# Nanobody mutations against 5-formyltetrahydrofolate cyclo-ligase

The target is 5-formyltetrahydrofolate cyclo-ligase from Alphaproteobacteria.

Target sequence: MGMNLQNISDKKKSLRKTAIQERELTSKYKRDKFATKLVNISHHYLSDGAIIAGYYPIKTELDIMPLMKHLSIVGHKILLPCITDSKILEFRDWDINKAILTQNIYAIPEPIEGQLLIPDYVYVPALLYDKNKYRLGYGGGFYDATIDYYRKNFSTKFIGVCYPANIKNNIYHEKHDQKVDFVIDLGKKYIID

Starting nanobody, numbered sequentially along the chain: QVQLVETGGGLVQAGGSLRLSCVASGGTFSSYNMGWFRQAPGKERDFVAGILATNDRPYYQDSVKGRFTISRDNAKNTVYLQMNSLKPEDTAVYYCKAFSPPRRPGSPPIDVWGRGTLVTVSS

Predicted starting complex, target first:
């Protein structure tokens, strides 16, 4: 598709508005059900004893907390993202039971302490994913820069998560946009790779 | 500007061992993350092992865990890859890399490659 940058930016803005509205229609019952489904599917793709970065869910994001708690109990090391000046996220070890967090400049909780580690897997929240594994986020560019850096320098895999209603056939992407390695479709209990 | 020179490649029988060395000159070696990558014939260059400047913690591709060991000696500006229990699938050109994230938005990352050293594992 030969769209210019302004047309892509306008379409992304419209998609964000629609995705937020769709996400707000998901009932608490369904949100809790999807959180449980995410736990149940996780053993199909995660290596034993892996170092895994989640995220602290905010607003109506898919609730990954039950997953992170489960993964910690079964022997995984759990990390949370921390922002940096370079837009490349760092990941700190986080003891989910001791929850010492502070808000960053975007009002998102992040760990103050804990060792910086390189994850084996990173769960990546977004407003939308498409069937080609591109995502639409809030526009800060942190995960695109992070995926590019970690993919070039390590063997980290990136896992896209969102509500099934937010998985689309195609969203527009720019040259610097990065695919995740696979997307979890919780509606069909299926992995898009 | 940092320059990287790999040595230690060669021909070895399956089950054997090799130790690769990568000597860095220029720059401040202790501040760089260091890694080993390999490129098999017809394939893209793949991560093998890395070691972080901040804590000397090693990271490995799953297929080499338990067989390969990365280490660094800051006094000699050298990173090593000890390769044990070699398999024909390990045959590749091995590249040393020095890297770090950008310090500011818009700055280029540090990303320097060596020239590579060939490892051939015969069956």
């Amino acid at each position: 598709m030969g769209m210019n940058l302004q047309n892509i930016s306008d379409k992304k803005k419209s998609l964000r508005k629609t995705a937020i509205q769709e996400r707000e229609l998901t009932s608490k019952y369904k949100r809790d059900k999807f959180a449980t489904k995410l736990v149940n599917i996780s053993h199909h793709y995660l290596s034993d004893g892996a170092i895994i970065a989640g995220y602290y869910p905010i607003k109506t994001e898919l609730d990954i907390m039950p997953l992170m708690k489960h993964l910690s109990i079964v022997g995984h090391k759990i990390l949370l993202p921390c922002i940096t000046d370079s837009k490349i996220l760092e990941f700190r070890d986080w003891d989910i039971n001791k929850a010492i967090l502070t808000q960053n400049i975007y009002a998102i909780p992040e760990p103050i302490e804990g060792q910086l580690l390189i994850p084996d897997y990173v769960y990546v929240p977004a407003l939308l994913y498409d069937k080609n594994k591109y995502r639409l986020g809030y526009g800060g560019g942190f995960y695109d820069a992070t995926i590019d850096y970690y993919r070039k320098n390590f063997s980290t895999k990136f896992i896209g998560v969102c509500y099934p209603a937010n998985i689309k056939n195609n969203i527009y992407h720019e040259k610097h946009d990065q695919k995740v390695d696979f997307v979890i479709d919780l509606g069909k209990k299926y992995i898009i790779d | 500007q940092v320059q990287l020179v790999e040595t230690g490649g060669g021909l070895v029988q399956a089950g054997g061992s090799l130790r690769l060395s990568c000597v860095a000159s220029g720059g401040t070696f202790s501040s760089y993350n260091m890694g080993w990558f390999r490129q098999a014939p017809g394939k893209e260059r793949d991560f093998v092992a890395g070691i972080l400047a901040t804590n000397d913690r090693p990271y490995y591709q799953d297929s080499v865990k338990g067989r390969f060991t990365i280490s660094r000696d800051n006094a000699k500006n050298t990173v090593y890859l000890q390769m044990n229990s070699l398999k024909p699938e390990d045959t590749a050109v091995y590249y040393c890399k020095a890297f770090s994230p950008p310090r500011r938005p818009g700055s280029p990352p540090i990303d320097v490659w060596g020239r590579g050293t060939l490892v051939t594992v015969s069956s």

All structures and binding effects here are computer predictions, not measurements.

## Variant 1: L52F

The starting design is the first incumbent, or running best. Its Leu52, in CDR2, rests against the target's Ile118 and Phe154. How does phenylalanine compare?

Prediction: L52F is expected to hurt binding badly, and no reliable pose emerges. The ring may be too bulky for this hydrophobic spot.

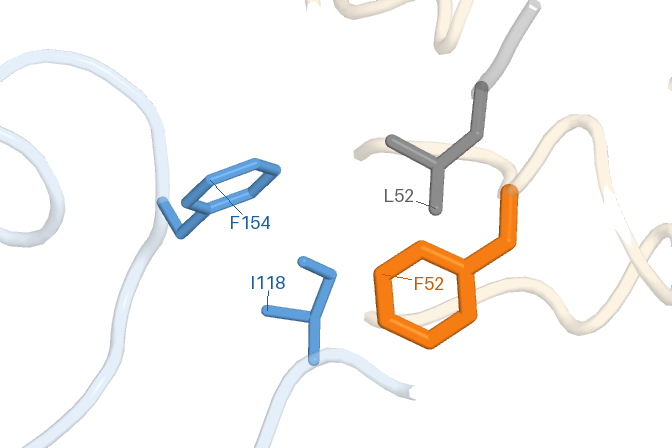
L52F near the target's Ile118 and Phe154, with the old side chain gray, the new one orange and target residues blue. The close-ups each come from a single predicted structure, whose polar contacts are dashed; the text follows the consensus of the predictions, so the two can differ.

## Variant 2: R57S

Arg57, in the binder's CDR2, lies against the target's Leu117. What happens when it becomes serine?

Prediction: Binding is expected to stay about the same. Ser57 only grazes the target's Gln115, which suggests that arginine's length and charge add little overall.

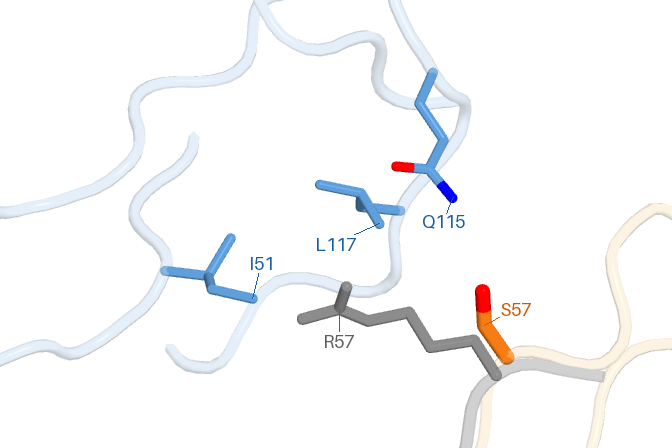
R57S near the target's Ile51, Gln115 and Leu117.

## Variant 3: L52I

How does isoleucine fare in place of the binder's Leu52, against the target's Ile118 and Phe154?

Prediction: L52I makes little difference to predicted binding. Isoleucine keeps both contacts, so an aliphatic side chain of this size seems to fit with either branching pattern.

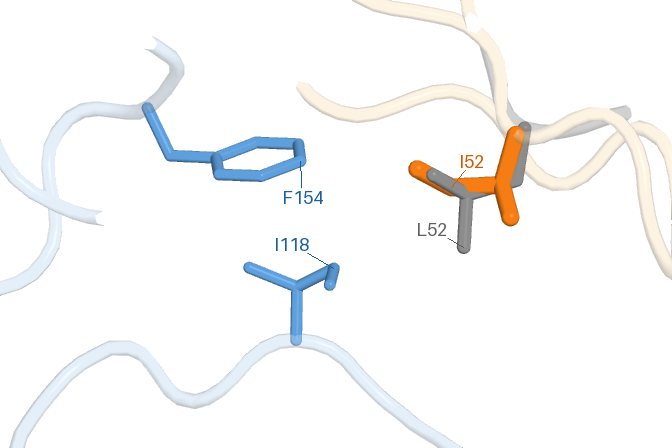
L52I near the target's Ile118 and Phe154.

## Variant 4: Y59R

Tyr59, in the binder's CDR2, touches the target's Ile118 and hydrogen-bonds to its backbone. What does arginine do here?

Prediction: Y59R is predicted to diminish binding sharply, leaving no dependable pose. Arginine can donate hydrogen bonds, but its broad, flat tip may fit this site poorly.

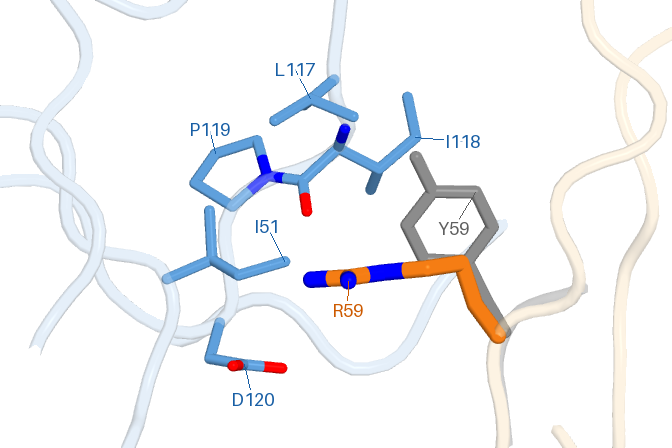
Y59R laid onto the earlier design's pose, near the target's Leu117, Ile118 and Asp120.

## Variant 5: Y59N

The binder's Tyr59 reaches both the target's Ile118 side chain and its backbone. What if it becomes asparagine?

Prediction: This mutation is expected to hurt binding, and the pose is uncertain. Asparagine is polar but probably too short to make the backbone hydrogen bond.

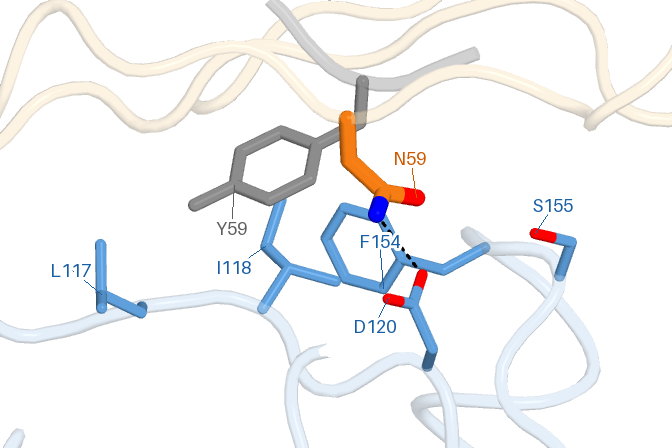
Y59N near the target's Leu117, Ile118, Asp120 and Phe154.

## Variant 6: Y59L

How does leucine compare with the binder's Tyr59, which both touches and hydrogen-bonds to the target's Ile118?

Prediction: Y59L is predicted to diminish binding greatly, with no convincing pose. Leucine's side chain cannot hydrogen-bond, so hydrophobic contact alone appears insufficient.

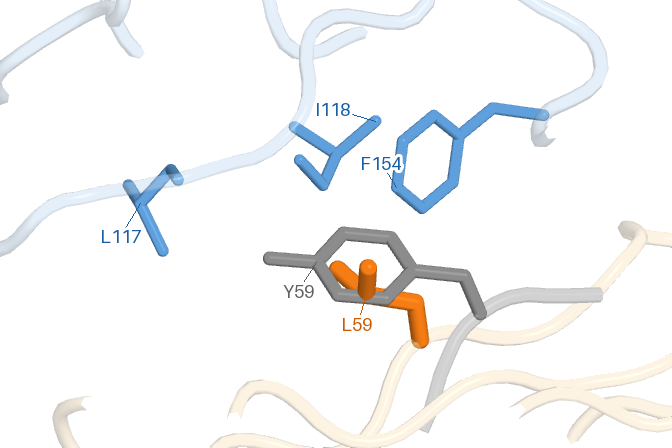
Y59L near the target's Leu117, Ile118 and Phe154.

## Variant 7: F99L

Phe99, in the binder's CDR3, sits against Asn153 and Phe154 of the target. What follows from a change to leucine?

Prediction: Binding is expected to suffer heavily, and the complex has no trustworthy pose. Leucine is also hydrophobic, but may lack the broad face needed to cover both residues.

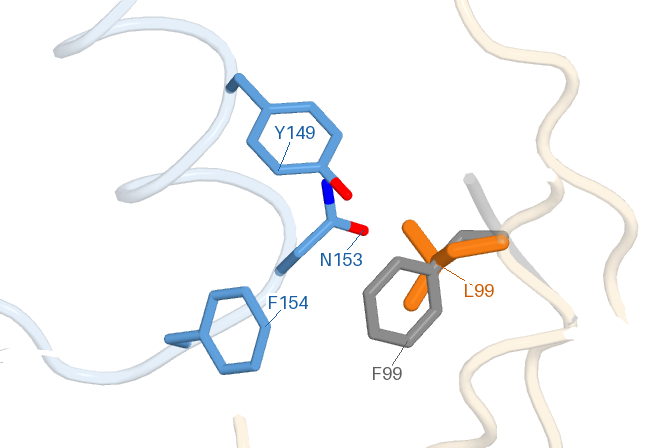
F99L laid onto the earlier design's pose, near the target's Tyr149, Asn153 and Phe154.

## Variant 8: R57V

The binder's Arg57 contacts the target's Leu117. What is the effect of valine there?

Prediction: R57V is predicted to boost binding, and this variant becomes the incumbent. Valine keeps the Leu117 contact that serine lost. A compact nonpolar side chain plausibly suits a leucine neighbor better than a flexible, charged one does.

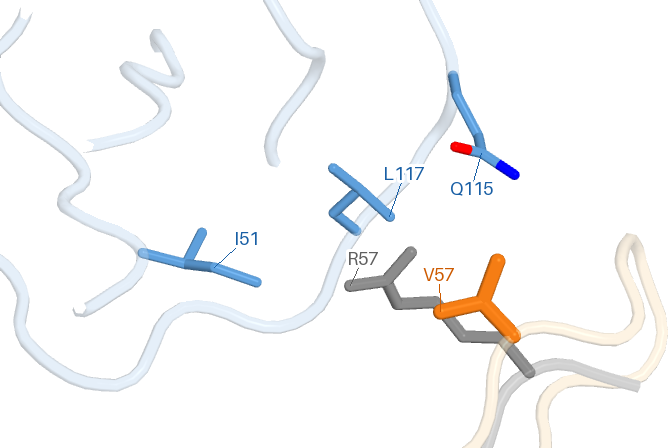
R57V near the target's Ile51, Gln115 and Leu117.

## Variant 9: P101F

The incumbent now carries R57V. Its Pro101, in CDR3, leans on the target's Tyr149. How does phenylalanine fare?

Prediction: Expected binding is roughly unchanged, so the incumbent stays. Phe101 touches the target's Leu116 and Ile118 as well as Tyr149. The binder's Phe37 and Phe47 gain contacts with Lys152 and Asn153, respectively, and its Ser100 backbone hydrogen-bonds to Tyr149, while its Asn33 loses a bond to that tyrosine. Gains and losses may cancel.

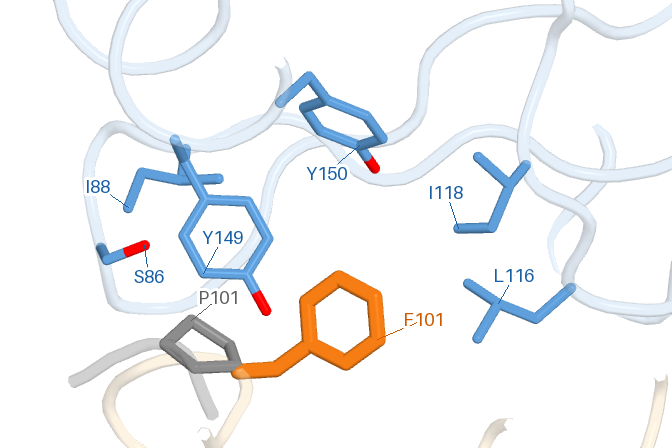
P101F near the target's Leu116, Ile118 and Tyr149.

## Variant 10: S100I

Ser100, in the binder's CDR3, only brushes the target's Tyr149. What happens with isoleucine?

Prediction: S100I is expected to hurt binding severely, and no reliable pose is found. So faint a contact does not explain this, though a bulky, branched side chain might distort the loop.

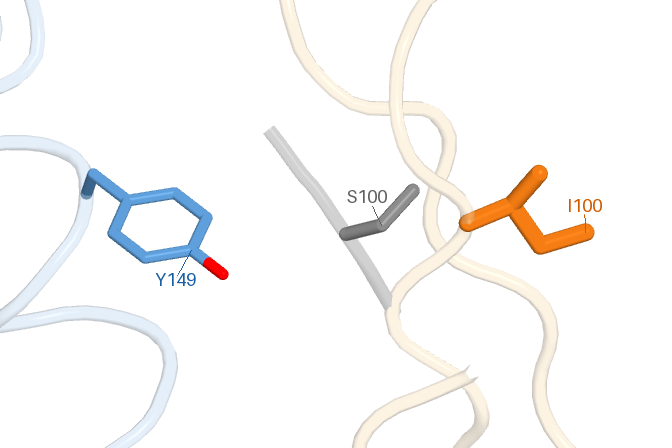
S100I laid onto the earlier design's pose, near the target's Tyr149.

## Variant 11: K97R

In the incumbent, Lys97 of CDR3 hydrogen-bonds to the target's Asn153. How does arginine compare?

Prediction: K97R is predicted to diminish binding. Arg97 bonds to both Asn153 and the target's Lys152 backbone, and the binder gains contacts with Gln115, Glu90 and, through the Ser100 backbone, Tyr149. However, its Pro101, Pro102 and Pro105 lose their respective contacts with Tyr149, Ser86 and Asp85. The larger side chain may shift CDR3 unfavorably.

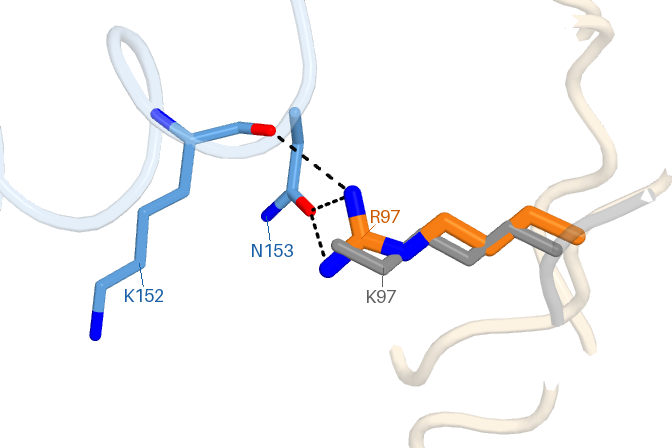
K97R near the target's Lys152 and Asn153.

## Variant 12: Y59K

The incumbent's Tyr59 touches the target's Leu117 and Ile118 and hydrogen-bonds to the Ile118 backbone. What does lysine do here?

Prediction: Y59K is expected to help binding, and joins R57V in a new incumbent. Lys59 keeps both interactions with Ile118 and adds a salt bridge to the target's Asp120. Elsewhere, the binder's Val57 gains contact with Gln115, while its Leu52 leaves Phe154. Since arginine fared so poorly, lysine's slender shape probably matters along with its charge.

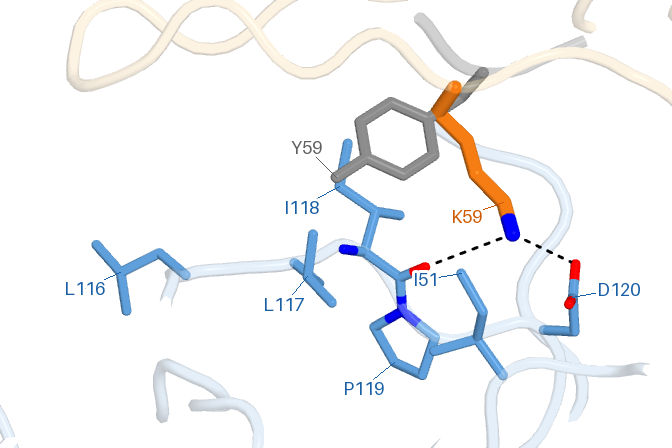
Y59K near the target's Leu117, Ile118 and Asp120.

## Variant 13: K59F

The binder's Lys59 touches the target's Ile118, bonds to its backbone and pairs with Asp120. What if it becomes phenylalanine?

Prediction: K59F is predicted to diminish binding. The ring lies against Ile118 and Phe154 but forms neither polar interaction, the likely cause. The binder's Val57 also loses Gln115, and new contacts from its Leu52 to Leu116 and Pro105 to Ser86 evidently do not compensate.

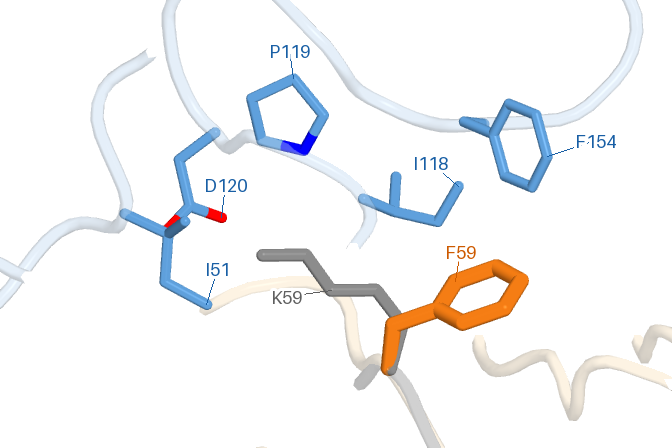
K59F near the target's Ile118, Asp120 and Phe154.

## Variant 14: P101F with R57V and Y59K

The binder's Pro101 still meets the target's Tyr149. How does phenylalanine behave in this incumbent?

Prediction: Again, little change in binding is expected, and the mutation is not kept. This time the ring touches the target's Thr84, Ile88, Glu90 and Tyr149. The binder's Pro102 gains contact with Ile88, and the Pro102 and Arg103 backbones hydrogen-bond to Ser86. The ring's different partners in the two variants suggest it has no single preferred seat.

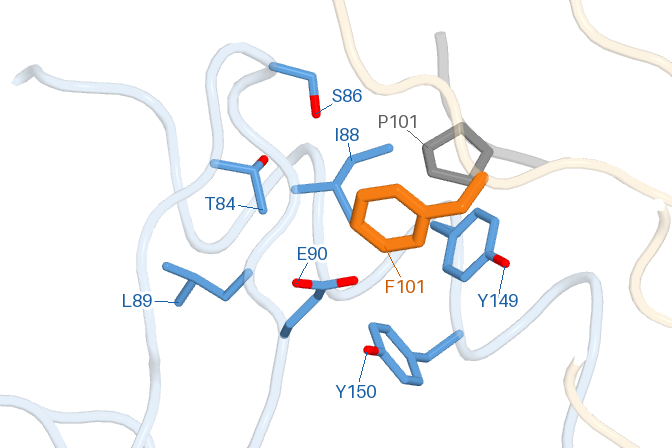
P101F near the target's Thr84, Ile88, Glu90 and Tyr149.

## Variant 15: K59N

What happens when asparagine replaces the binder's Lys59, which links to the target's Ile118 backbone and Asp120?

Prediction: The swap is expected to hurt binding. Asn59 still touches Ile118, but the hydrogen bond and salt bridge are gone, as would fit a side chain that is too short and uncharged.

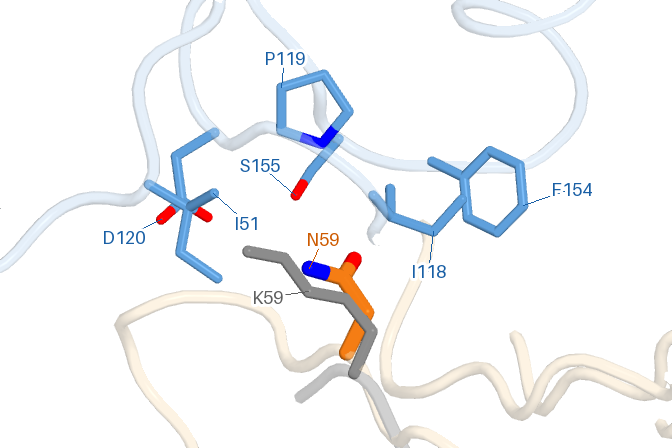
K59N near the target's Ile118, Asp120 and Phe154.

## Variant 16: K97L

The incumbent's Lys97 hydrogen-bonds to the target's Asn153 and Lys152 backbone. How does leucine fare?

Prediction: K97L is predicted to diminish binding steeply, with no dependable pose. Leucine's side chain can make neither bond. Taken with the arginine variant, this suggests the site needs a donor of about lysine's size.

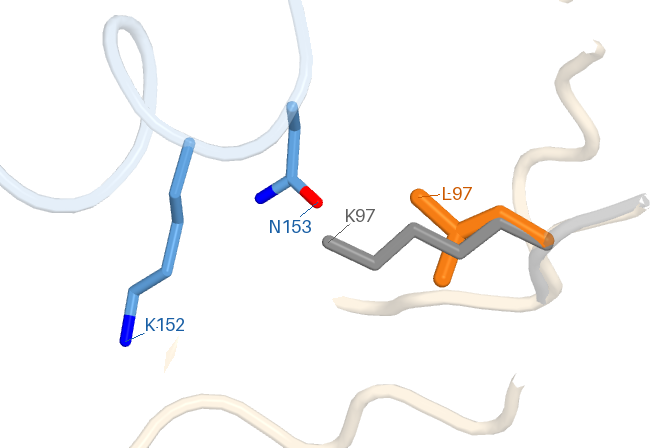
K97L laid onto the earlier design's pose, near the target's Lys152 and Asn153.

## Variant 17: S107L

Ser107, in the binder's CDR3, has no lasting contact with the target. What is the effect of leucine?

Prediction: S107L is predicted to boost binding, and this variant becomes the incumbent. Leu107 makes no lasting target contact either. Elsewhere, the binder's Leu52 gains Leu116, its Ser100 and Pro102 backbones hydrogen-bond to Tyr149 and Thr84, respectively, and its Pro101 loses Tyr149. The effect seems indirect, perhaps through the shape of CDR3.

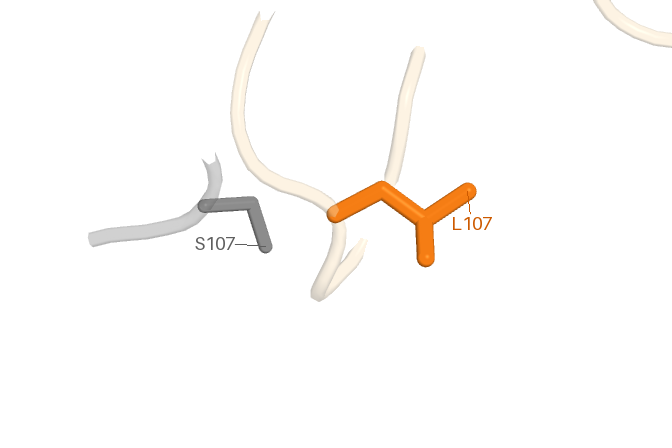
S107L, with no target residue close enough to be drawn.

## The resulting design

The best design combines R57V, Y59K and S107L. It is predicted to bind far better than the starting nanobody, and its interface is modelled with confidence.

Final sequence: QVQLVETGGGLVQAGGSLRLSCVASGGTFSSYNMGWFRQAPGKERDFVAGILATNDVPKYQDSVKGRFTISRDNAKNTVYLQMNSLKPEDTAVYYCKAFSPPRRPGLPPIDVWGRGTLVTVSS

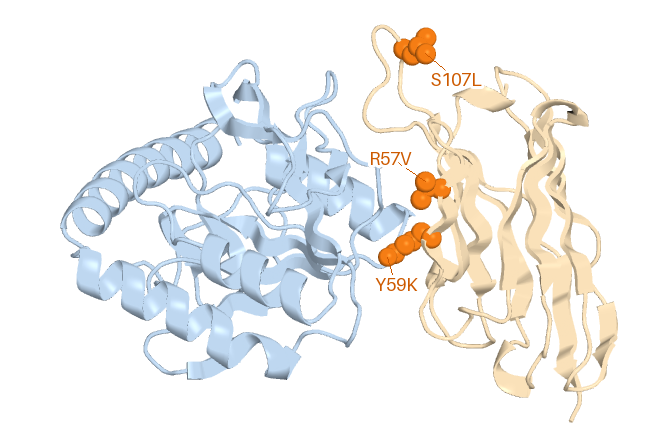
The whole final complex, with the target pale blue, the binder pale orange and side chains that differ from the start as orange spheres.

## What this target wants from a binder

Along the target's stretch from Gln115 to Asp120, the predictions favor compact hydrophobic residues beside one well-placed charge in CDR2. Binder position 52 takes leucine or isoleucine against Ile118, and position 57 does best with valine. Position 59 favors lysine, which bonds to the Ile118 backbone and pairs with Asp120.

Around the target's Tyr149 and Lys152 to Phe154, they favor lysine at binder position 97 for hydrogen bonding, phenylalanine at 99 for broad contact and the small serine at 100. The framework's Phe37 and Phe47 also touch this patch, although neither was varied.

In the final model, the binder's Pro102, Arg103 and Arg104 engage the target's Ile83 to Glu90 region, including a salt bridge from Arg103 to Glu90. These positions are likewise untested. Leucine is favored at 107 despite lying off the interface, while phenylalanine at 101 adds contacts without predicted benefit.

The predictions argue against phenylalanine at 52, isoleucine at 100, leucine at 99, and side chains unable to hydrogen-bond at 59 or 97. They also disfavor the short asparagine at 59, and arginine at both 59 and 97, where matching lysine's charge is not enough.